The target is a DUF2141 domain-containing protein from Myxococcaceae. Its site is a largely hydrophobic patch of β-strands, bordered by a short helix and by loops carrying both charged and nonpolar side chains.

Target sequence: MKPLFAASLLLLAANAHAATLTLDIQGLTKKTGHVLIAVHADEASFNDKGKPAAVRTVEVKDAKVTVTIPDLAPGTYAVSLFHDANDNNKLDTNFIGIPKEGYGFSNNVGARGKPKFDEAKFTLAADGTVLTLTVF

Starting 66-residue minibinder: SDDPADIALGKMITTKRLIIETMILIEESEDPEVRRRLEELLARLIRRYRFYANKYRKLMEQKANQ

Predicted starting complex, target first:
């Protein structure tokens, strides 16, 4: 039974941080710049009162982008993103200040204004979850 | 994550969301004084976004040079 106890401890640690979130992002009308993505584990983070669980930036080359975010604990999350089509993170040459491109939230909420966490939240399953997000 | 680049990116994302929300409020505002105050807020948020965007860029350049 000694090897079983060690294996059980390892499995618990792995399962706590082993879920993968996959985002299928579509509706990118301009095929330039980057999508900036935040994964929020709670309402405080979603409302800018806390730290996101994960953040990503991904280059846009097509109208669709797939992003994989590994090593998340299973649980409740919400996703926010925006498309910086002009690469405003290049301040010394091309910063424009105000984005001309859209934004998106999990469950495709927010088309009619600011979404609530309860509208955007979803469950990340232990074996992973795939979401489709449409940029407005 | 405690990675300084991830922290800067998170601040950019938060600030960009606040910019978008402020622009919506400006469009909905009917009171000129409220609109003026929102435009002042928007200008401050744009400067904050630029600050974190530059910080992120410099941190990513440092990683690329290693």
């Amino acid at each position: 039974m000694k090897p079983l106890f060690a294996a059980s401890l390892l499995l618990l640690a792995a399962n706590a941080h082993a879920a993968t979130l996959t985002l299928d992002i579509q509706g990118l009308t301009k095929k330039t710049g980057h999508v900036l993505i935040a994964v929020h584990a709670d309402e405080a983070s979603f409302n800018d009162k806390g730290k996101p669980a994960a953040v990503r930036t991904v280059e846009v080359k097509d109208a669709k982008v797939t992003v994989t975010i590994p090593d998340l604990a299973p649980g409740t999350y919400a996703v926010s993103l925006f498309h910086d089509a002009n690469d405003n993170n290049k301040l010394d040459t091309n910063f424009i200040g105000i984005p001309k491109e859209g934004y998106g939230f999990s469950n495709n909420v927010g088309a009619r204004g600011k979404p609530k966490f309860d509208e955007a939240k979803f469950t990340l399953a232990a074996d992973g979850t795939v979401l489709t997000l449409t940029v407005f | 994550s405690d990675d300084p680049a991830d922290i800067a990116l998170g601040k950019m994302i938060t600030t960009k969301r606040l910019i978008i929300e402020t622009m919506i409020l400006i469009e909905e505002s009917e009171d000129p004084e409220v609109r003026r105050r929102l435009e002042e807020l928007l200008a401050r948020l744009i400067r904050r976004y630029r600050f974190y965007a530059n910080k992120y860029r410099k941190l990513m350049e440092q990683k690329a040079n290693q």

All structures and binding outcomes here are computational predictions, and none has been measured.

The binder's first helix lies across the strands, with Ile13 against target Leu36, Ile37, Ala38, Val55 and Phe82. Its second helix meets the target loop bearing Leu91 and Phe95. Every mutation is made in the binder, on the parent sequence, meaning the best design so far.

## Variant 1: I24R+R50N

Binder Ile24, in helix 1, grazes target Tyr103, while Arg50, in helix 2, rests on target Leu91 and Phe95. The variant underperforms in silico and is dropped. It yields no reliable pose, so contacts cannot explain the loss.

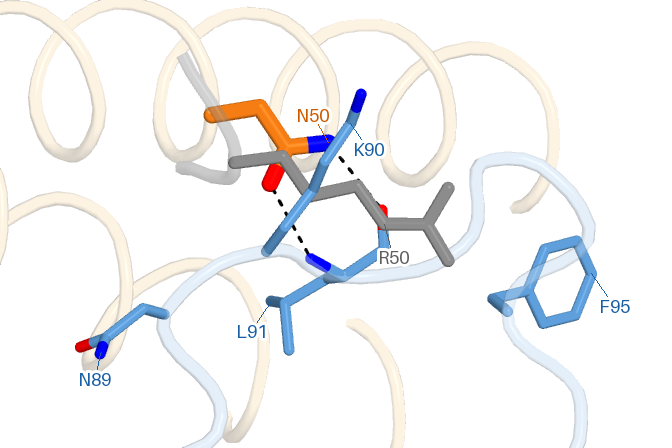
R50N near target Asn89, Lys90, Leu91 and Phe95, with the old side chain gray, the new one orange and target residues blue. In every panel, a dashed line is a polar contact in that particular model; the description keeps to bonds found in a majority of the models.

## Variant 2: S1T+L9Y+I24L+R57M

Binder Ser1 hydrogen-bonds through its backbone to target Lys51, and Leu9 lies against target Val55, Arg56 and Thr57. Ile24 and Arg57 only brush target Tyr103 and Asn89, respectively. In silico, this set underperforms by a wide margin, and the parent sequence stays. No dependable complex emerges. Tyrosine may be too bulky against the strand, though its effect is not isolated.

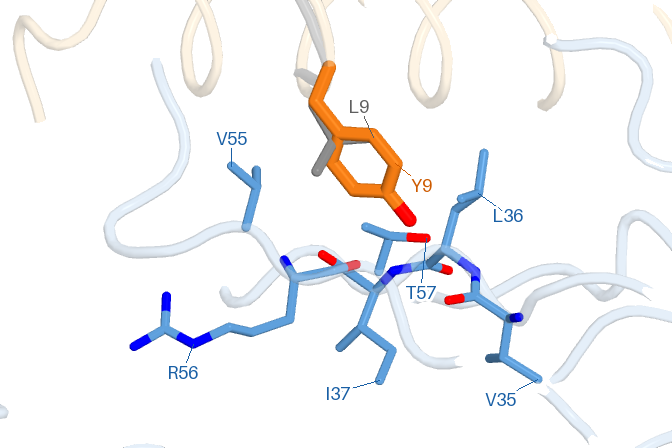
L9Y overlaid on the parent's pose, beside target Leu36, Val55, Arg56 and Thr57.

## Variant 3: M23R+I24R

Late in helix 1, binder Met23 contacts target Ile98, and Ile24 just reaches target Tyr103. The pair underperforms in silico and is not kept. Its placement is uncertain, leaving open why two arginines fare poorly in this background.

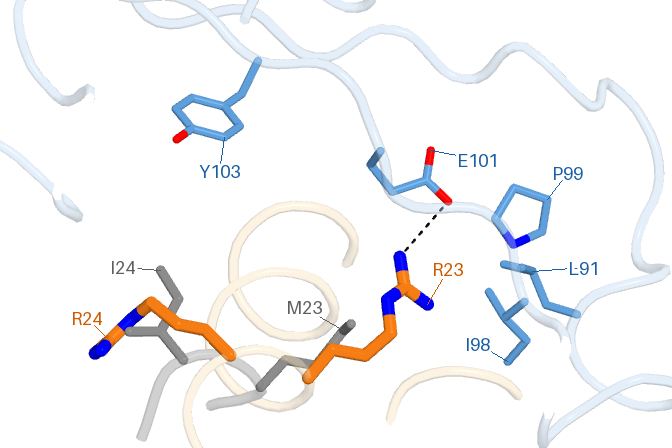
M23R+I24R near target Ile98, Pro99, Glu101 and Tyr103.

## Variant 4: S1E+D2T+K16M+I46W

Binder Ser1 and Asp2 hold target Lys51 by a hydrogen bond and a salt bridge. Lys16 leans on target Phe82, and Ile46 skims target Gly97 and Ile98. Together the mutations underperform in silico and are set aside. There is no trustworthy pose, but removing the charge opposite target Lys51 is one plausible cost.

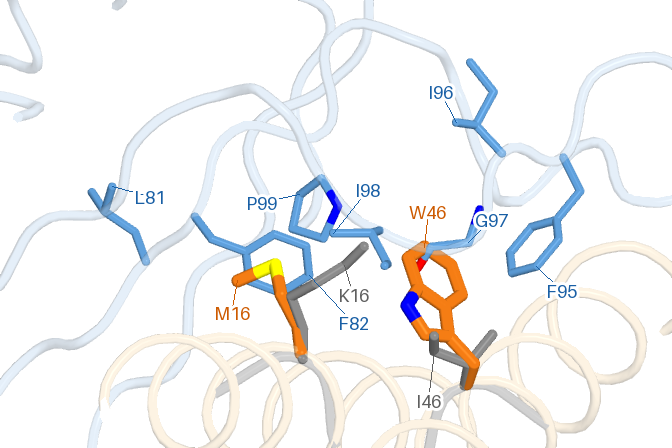
K16M+I46W overlaid on the parent's pose, with target Phe82, Phe95, Gly97 and Ile98.

## Variant 5: D2Y+Y49I

Binder Asp2 pairs with target Lys51, while Tyr49 in helix 2 hydrogen-bonds to target Asp84 and touches target Asn88. This variant underperforms severely in silico, leaving the parent sequence in place. It cannot be positioned with confidence. Both mutations remove a group that makes a polar contact, which may contribute.

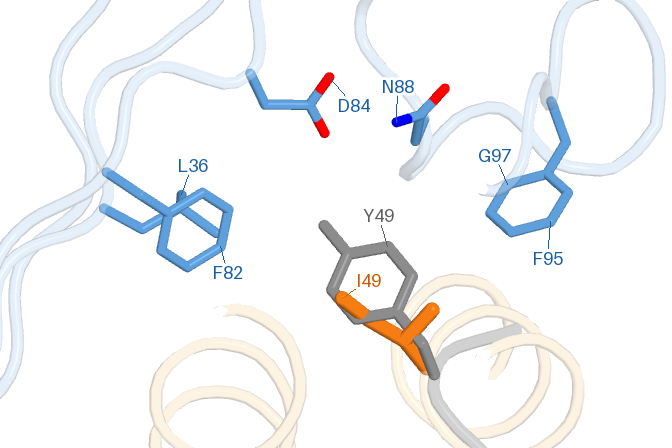
Y49I overlaid on the parent's pose, near target Phe82, Asp84 and Asn88.

## Variant 6: R17M+R50N

Midway along helix 1, binder Arg17 hydrogen-bonds to the backbone of target Phe46. Arg50 sits against target Leu91 and Phe95. The variant strongly outperforms in silico and becomes the parent sequence.

Met17 nestles among target Leu81, Phe82, Tyr103 and Phe105. Asn50 contacts target Lys90 and Leu91, hydrogen-bonding to the latter's backbone. The pose shifts: binder Lys11 gains a salt bridge and hydrogen bond with target Asp48, and Ser1 a backbone hydrogen bond with target Pro52, while binder Leu9 and Ile13 give up some strand contacts. Burying flexible, nonpolar methionine in an aromatic patch probably drives the gain. R50N also appears in the unsuccessful variant 1, but neither mutation is tested alone.

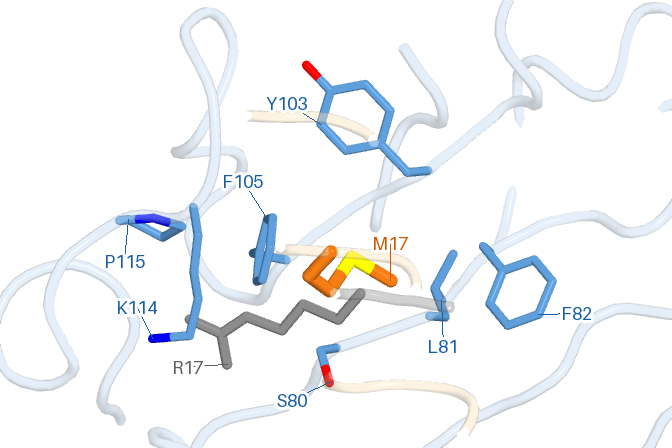
R17M among target Leu81, Phe82, Tyr103 and Phe105.

## Variant 7: I13L+I46Q+Y49V

Binder Ile13 now sits among target Leu36, Ile37, Ala38, Ser80 and Phe82. Ile46 covers target Leu91 and Thr93, and Tyr49 meets target Phe82 and Leu91. The combination underperforms heavily in silico and is discarded. No convincing pose results, perhaps because three hydrophobic contacts change shape or polarity at once.

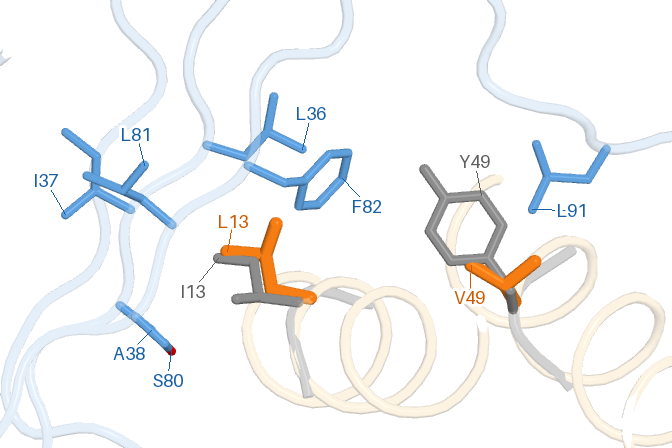
I13L+Y49V overlaid on the parent's pose, with target Leu36, Ala38, Phe82 and Leu91.

## Variant 8: S1W+L9I+I19L+I24Y

Binder Ser1 shares a backbone hydrogen bond with target Pro52, and Leu9 contacts target Leu36 and Val55. Ile19 grazes target Leu91, while Ile24 rests on target Arg112. In silico the variant underperforms, so none of it carries forward.

Ile9, Leu19 and Tyr24 keep the same partners, but Trp1 only brushes target Lys51. Also lost are binder Lys11's hydrogen bond to target Asp48, Met17's contact with target Leu81 and Glu21's with target Gly113. Helix 1 may be seated less well.

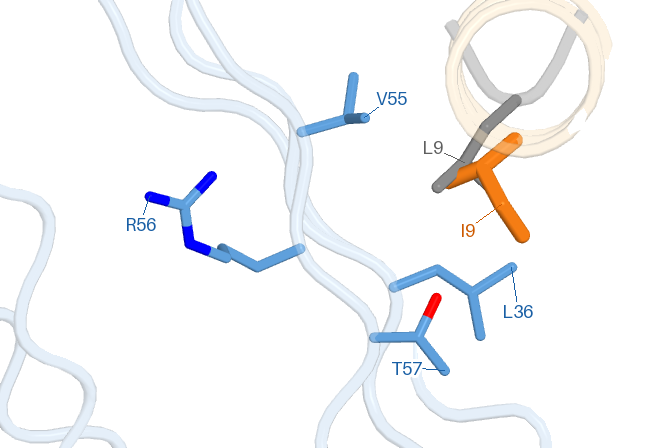
L9I beside target Leu36, Val55, Arg56 and Thr57.

## Variant 9: I13Y+E27D

Binder Ile13 fits against the strands around target Ala38 and Phe82, whereas Glu27 hardly reaches target Lys100. The pair greatly underperforms in silico and is rejected. Without a reliable pose the cause is uncertain, but a tyrosine ring probably overfills the space that isoleucine occupies.

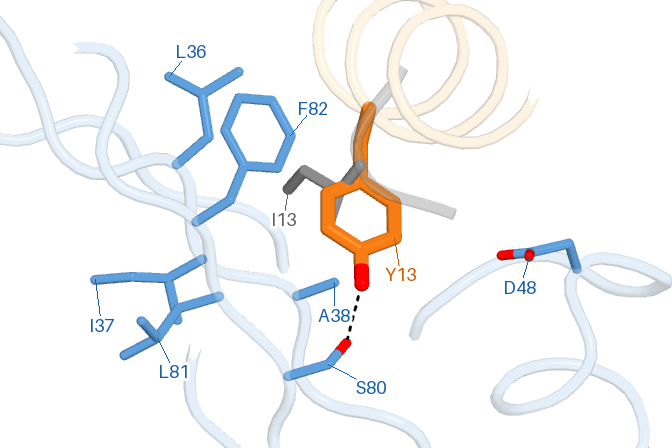
I13Y near target Leu36, Ile37, Ala38, Ser80 and Phe82.

## Variant 10: L18Y+I24K+A43I

Binder Leu18 and Ala43 make glancing contact with target Lys114 and Thr93, respectively, and Ile24 lies against target Arg112. This variant outperforms in silico, and all three mutations enter the parent sequence.

Tyr18 now lies against target Lys114, Ile43 against target Thr93, and Lys24 against target Tyr103 and Arg112. Longer side chains plausibly fill out the rim, offsetting the loss of binder Lys11's hydrogen bond to target Asp48 and Ala53's contact with target Asn89. The credit belongs to the set.

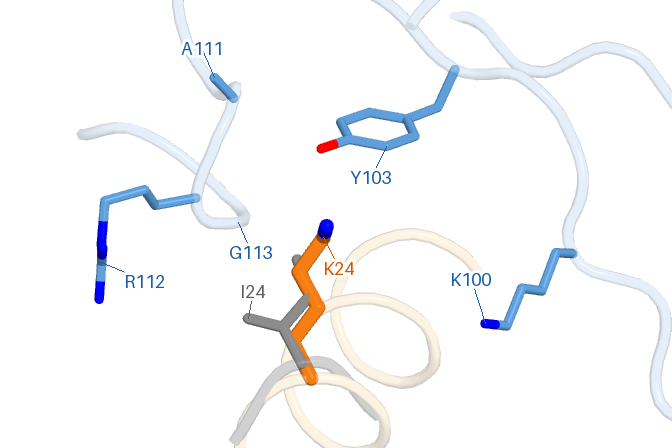
I24K near target Lys100, Tyr103 and Arg112.

## Variant 11: K16F+M23Q+I43G

Binder Lys16 touches target Phe82 and forms a salt bridge with target Glu101. Met23 contacts target Ile98, and Ile43 target Thr93. The result underperforms in silico and is not retained.

Phe16 and Gln23 keep their neighbors, but the salt bridge is gone and Gly43 makes no lasting contact. The missing charge pair and glycine's poor helix propensity may outweigh contacts gained elsewhere.

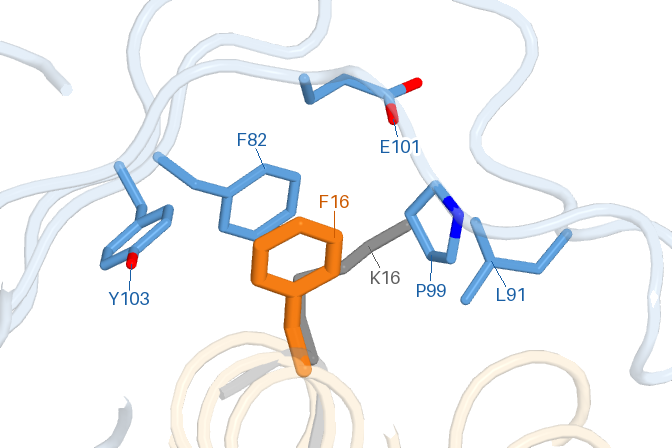
K16F beside target Phe82, Glu101 and Tyr103.

## Variant 12: K16F+Y18D+K24R+N50D

Binder Lys16 engages target Phe82 and Glu101, Tyr18 target Lys114, and Lys24 target Tyr103 and Arg112. Asn50 touches target Lys90 and bonds to the target Leu91 backbone. The parent sequence stands, as this variant underperforms in silico.

Asp18 forms a salt bridge with target Lys114 but sits near the like-charged target Asp48. Arg24 bonds to the target Arg112 backbone. Phe16 meets target Phe82 and Tyr103 without a salt bridge, Asp50 loses the backbone bond, and binder Glu28 parts from target Arg112. The polar losses likely exceed the gains.

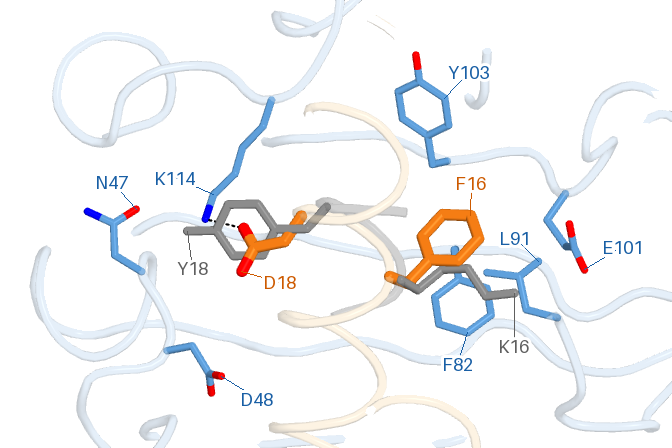
K16F+Y18D with target Asp48, Phe82, Glu101 and Lys114.

## Variant 13: E27R+E28F

Binder Glu27 and Glu28 form salt bridges with target Lys100 and Arg112, respectively. Replacing both underperforms sharply in silico, so the glutamates stay. No credible pose is obtained. Removing two acids and adding a positive charge probably suits this basic edge poorly.

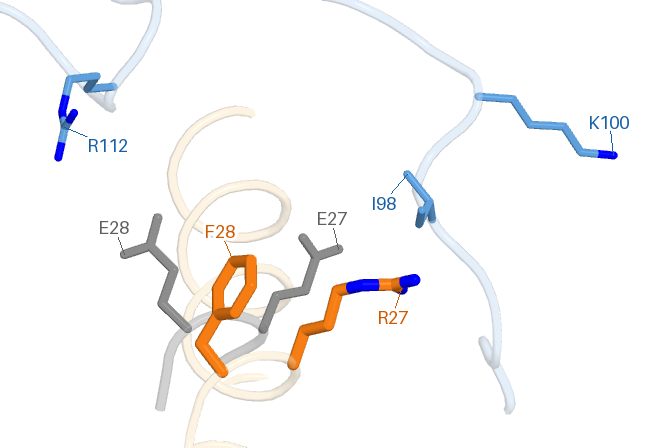
E27R+E28F near target Ile98, Lys100 and Arg112.

## Variant 14: D2N+K16N+M23E+K24T

Binder Asp2 and Lys16 pair with target Lys51 and Glu101. Met23 covers target Ile98, and Lys24 meets target Tyr103 and Arg112. By a large margin, the variant underperforms in silico and is dropped.

Asn2 keeps only a hydrogen bond to target Lys51, and Asn16 only the contact with target Phe82. Glu23 and Thr24 both turn to target Lys100, while helix 2 loses contacts with target Phe95 and Ile98. Lost salt bridges and thinner hydrophobic coverage could together explain the drop.

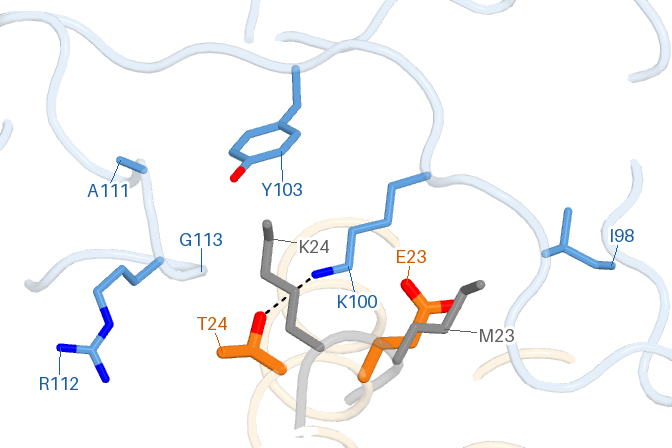
M23E+K24T near target Ile98, Lys100, Tyr103 and Arg112.

## Variant 15: S1E+E21K+Y49A

Binder Ser1 bonds to the backbone of target Pro52, Glu21 touches target Gly113, and Tyr49 covers target Phe82 and Leu91. In silico this set underperforms badly and is not adopted. Its pose is unresolved. Alanine would leave hydrophobic surface uncovered, and Lys21 might repel target Lys114.

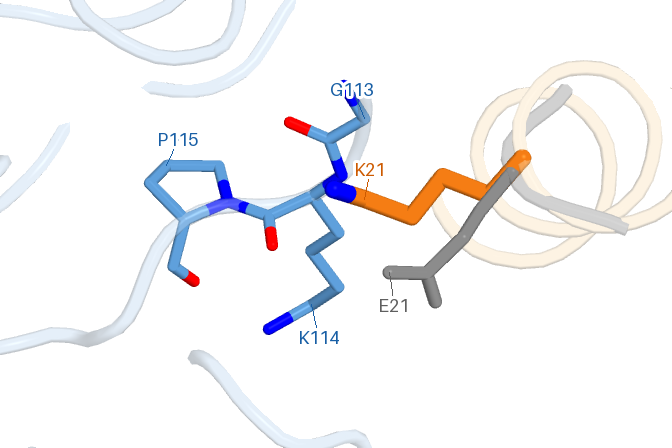
E21K overlaid on the parent's pose, beside target Gly113, Lys114 and Pro115.

## Variant 16: E21T+M23R+K24R+I43A

Binder Glu21 contacts target Gly113, Met23 target Ile98, Lys24 target Tyr103 and Arg112, and Ile43 target Thr93. The variant outperforms the parent sequence in silico, and all four mutations are kept.

Thr21 and Arg24 hydrogen-bond to the backbones of target Lys114 and Ala111, respectively. Arg24 still touches target Arg112, Arg23 stays on target Ile98, and Ala43 just brushes target Phe95. Binder Met17 adds target Ser80, and Ala53 regains target Asn89. The new backbone bonds are a likely benefit. The same two arginines underperform in variant 3, suggesting that their value depends on the pose and surrounding sequence.

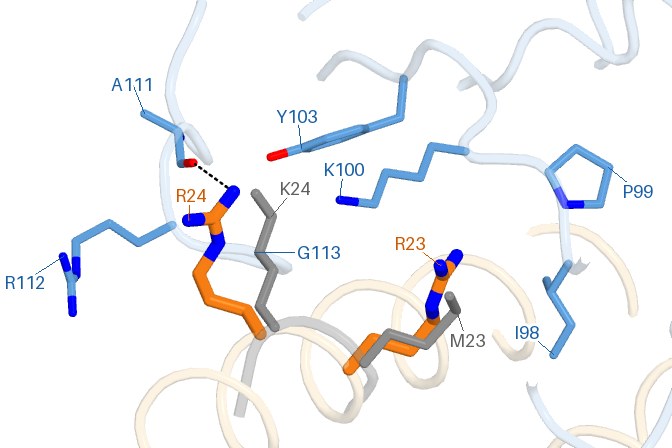
M23R+K24R with target Ile98, Tyr103, Ala111 and Arg112.

## The resulting design

Variant 16 is the best overall and far outperforms the start in silico, with a confidently predicted interface. It carries R17M+L18Y+E21T+M23R+I24R+R50N.

Final sequence: SDDPADIALGKMITTKMYIITTRRLIEESEDPEVRRRLEELLARLIRRYNFYANKYRKLMEQKANQ

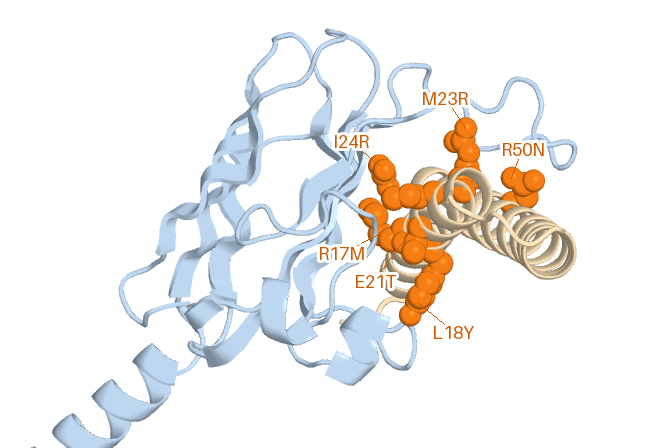
The final complex, with the target pale blue, the binder pale orange and side chains that differ from the start as orange spheres.

## What this target wants

The predictions favor a hydrophobic center on the binder: Leu9 and Ile13 on the target's strands, flexible Met17 among target Phe82, Tyr103 and Phe105, and Ile46 and aromatic Tyr49 over target Leu91.

Around that center they favor complementary charges, pairing binder Asp2 with target Lys51, Lys11 and Arg48 with target Asp48, Lys16 with target Glu101, and Glu28 with target Arg112. Polar side chains at binder positions 21, 24 and 50 hydrogen-bond to the target's loop backbones, while binder Tyr18 and a long side chain at position 23 cover the rim.

Since mutations are always tested in groups, individual cautions remain inferences. The predictions disfavor variants with tyrosine at binder position 9 or 13, smaller side chains at 49, no positive charge at 16, or loss of the acids at 2, 27 and 28.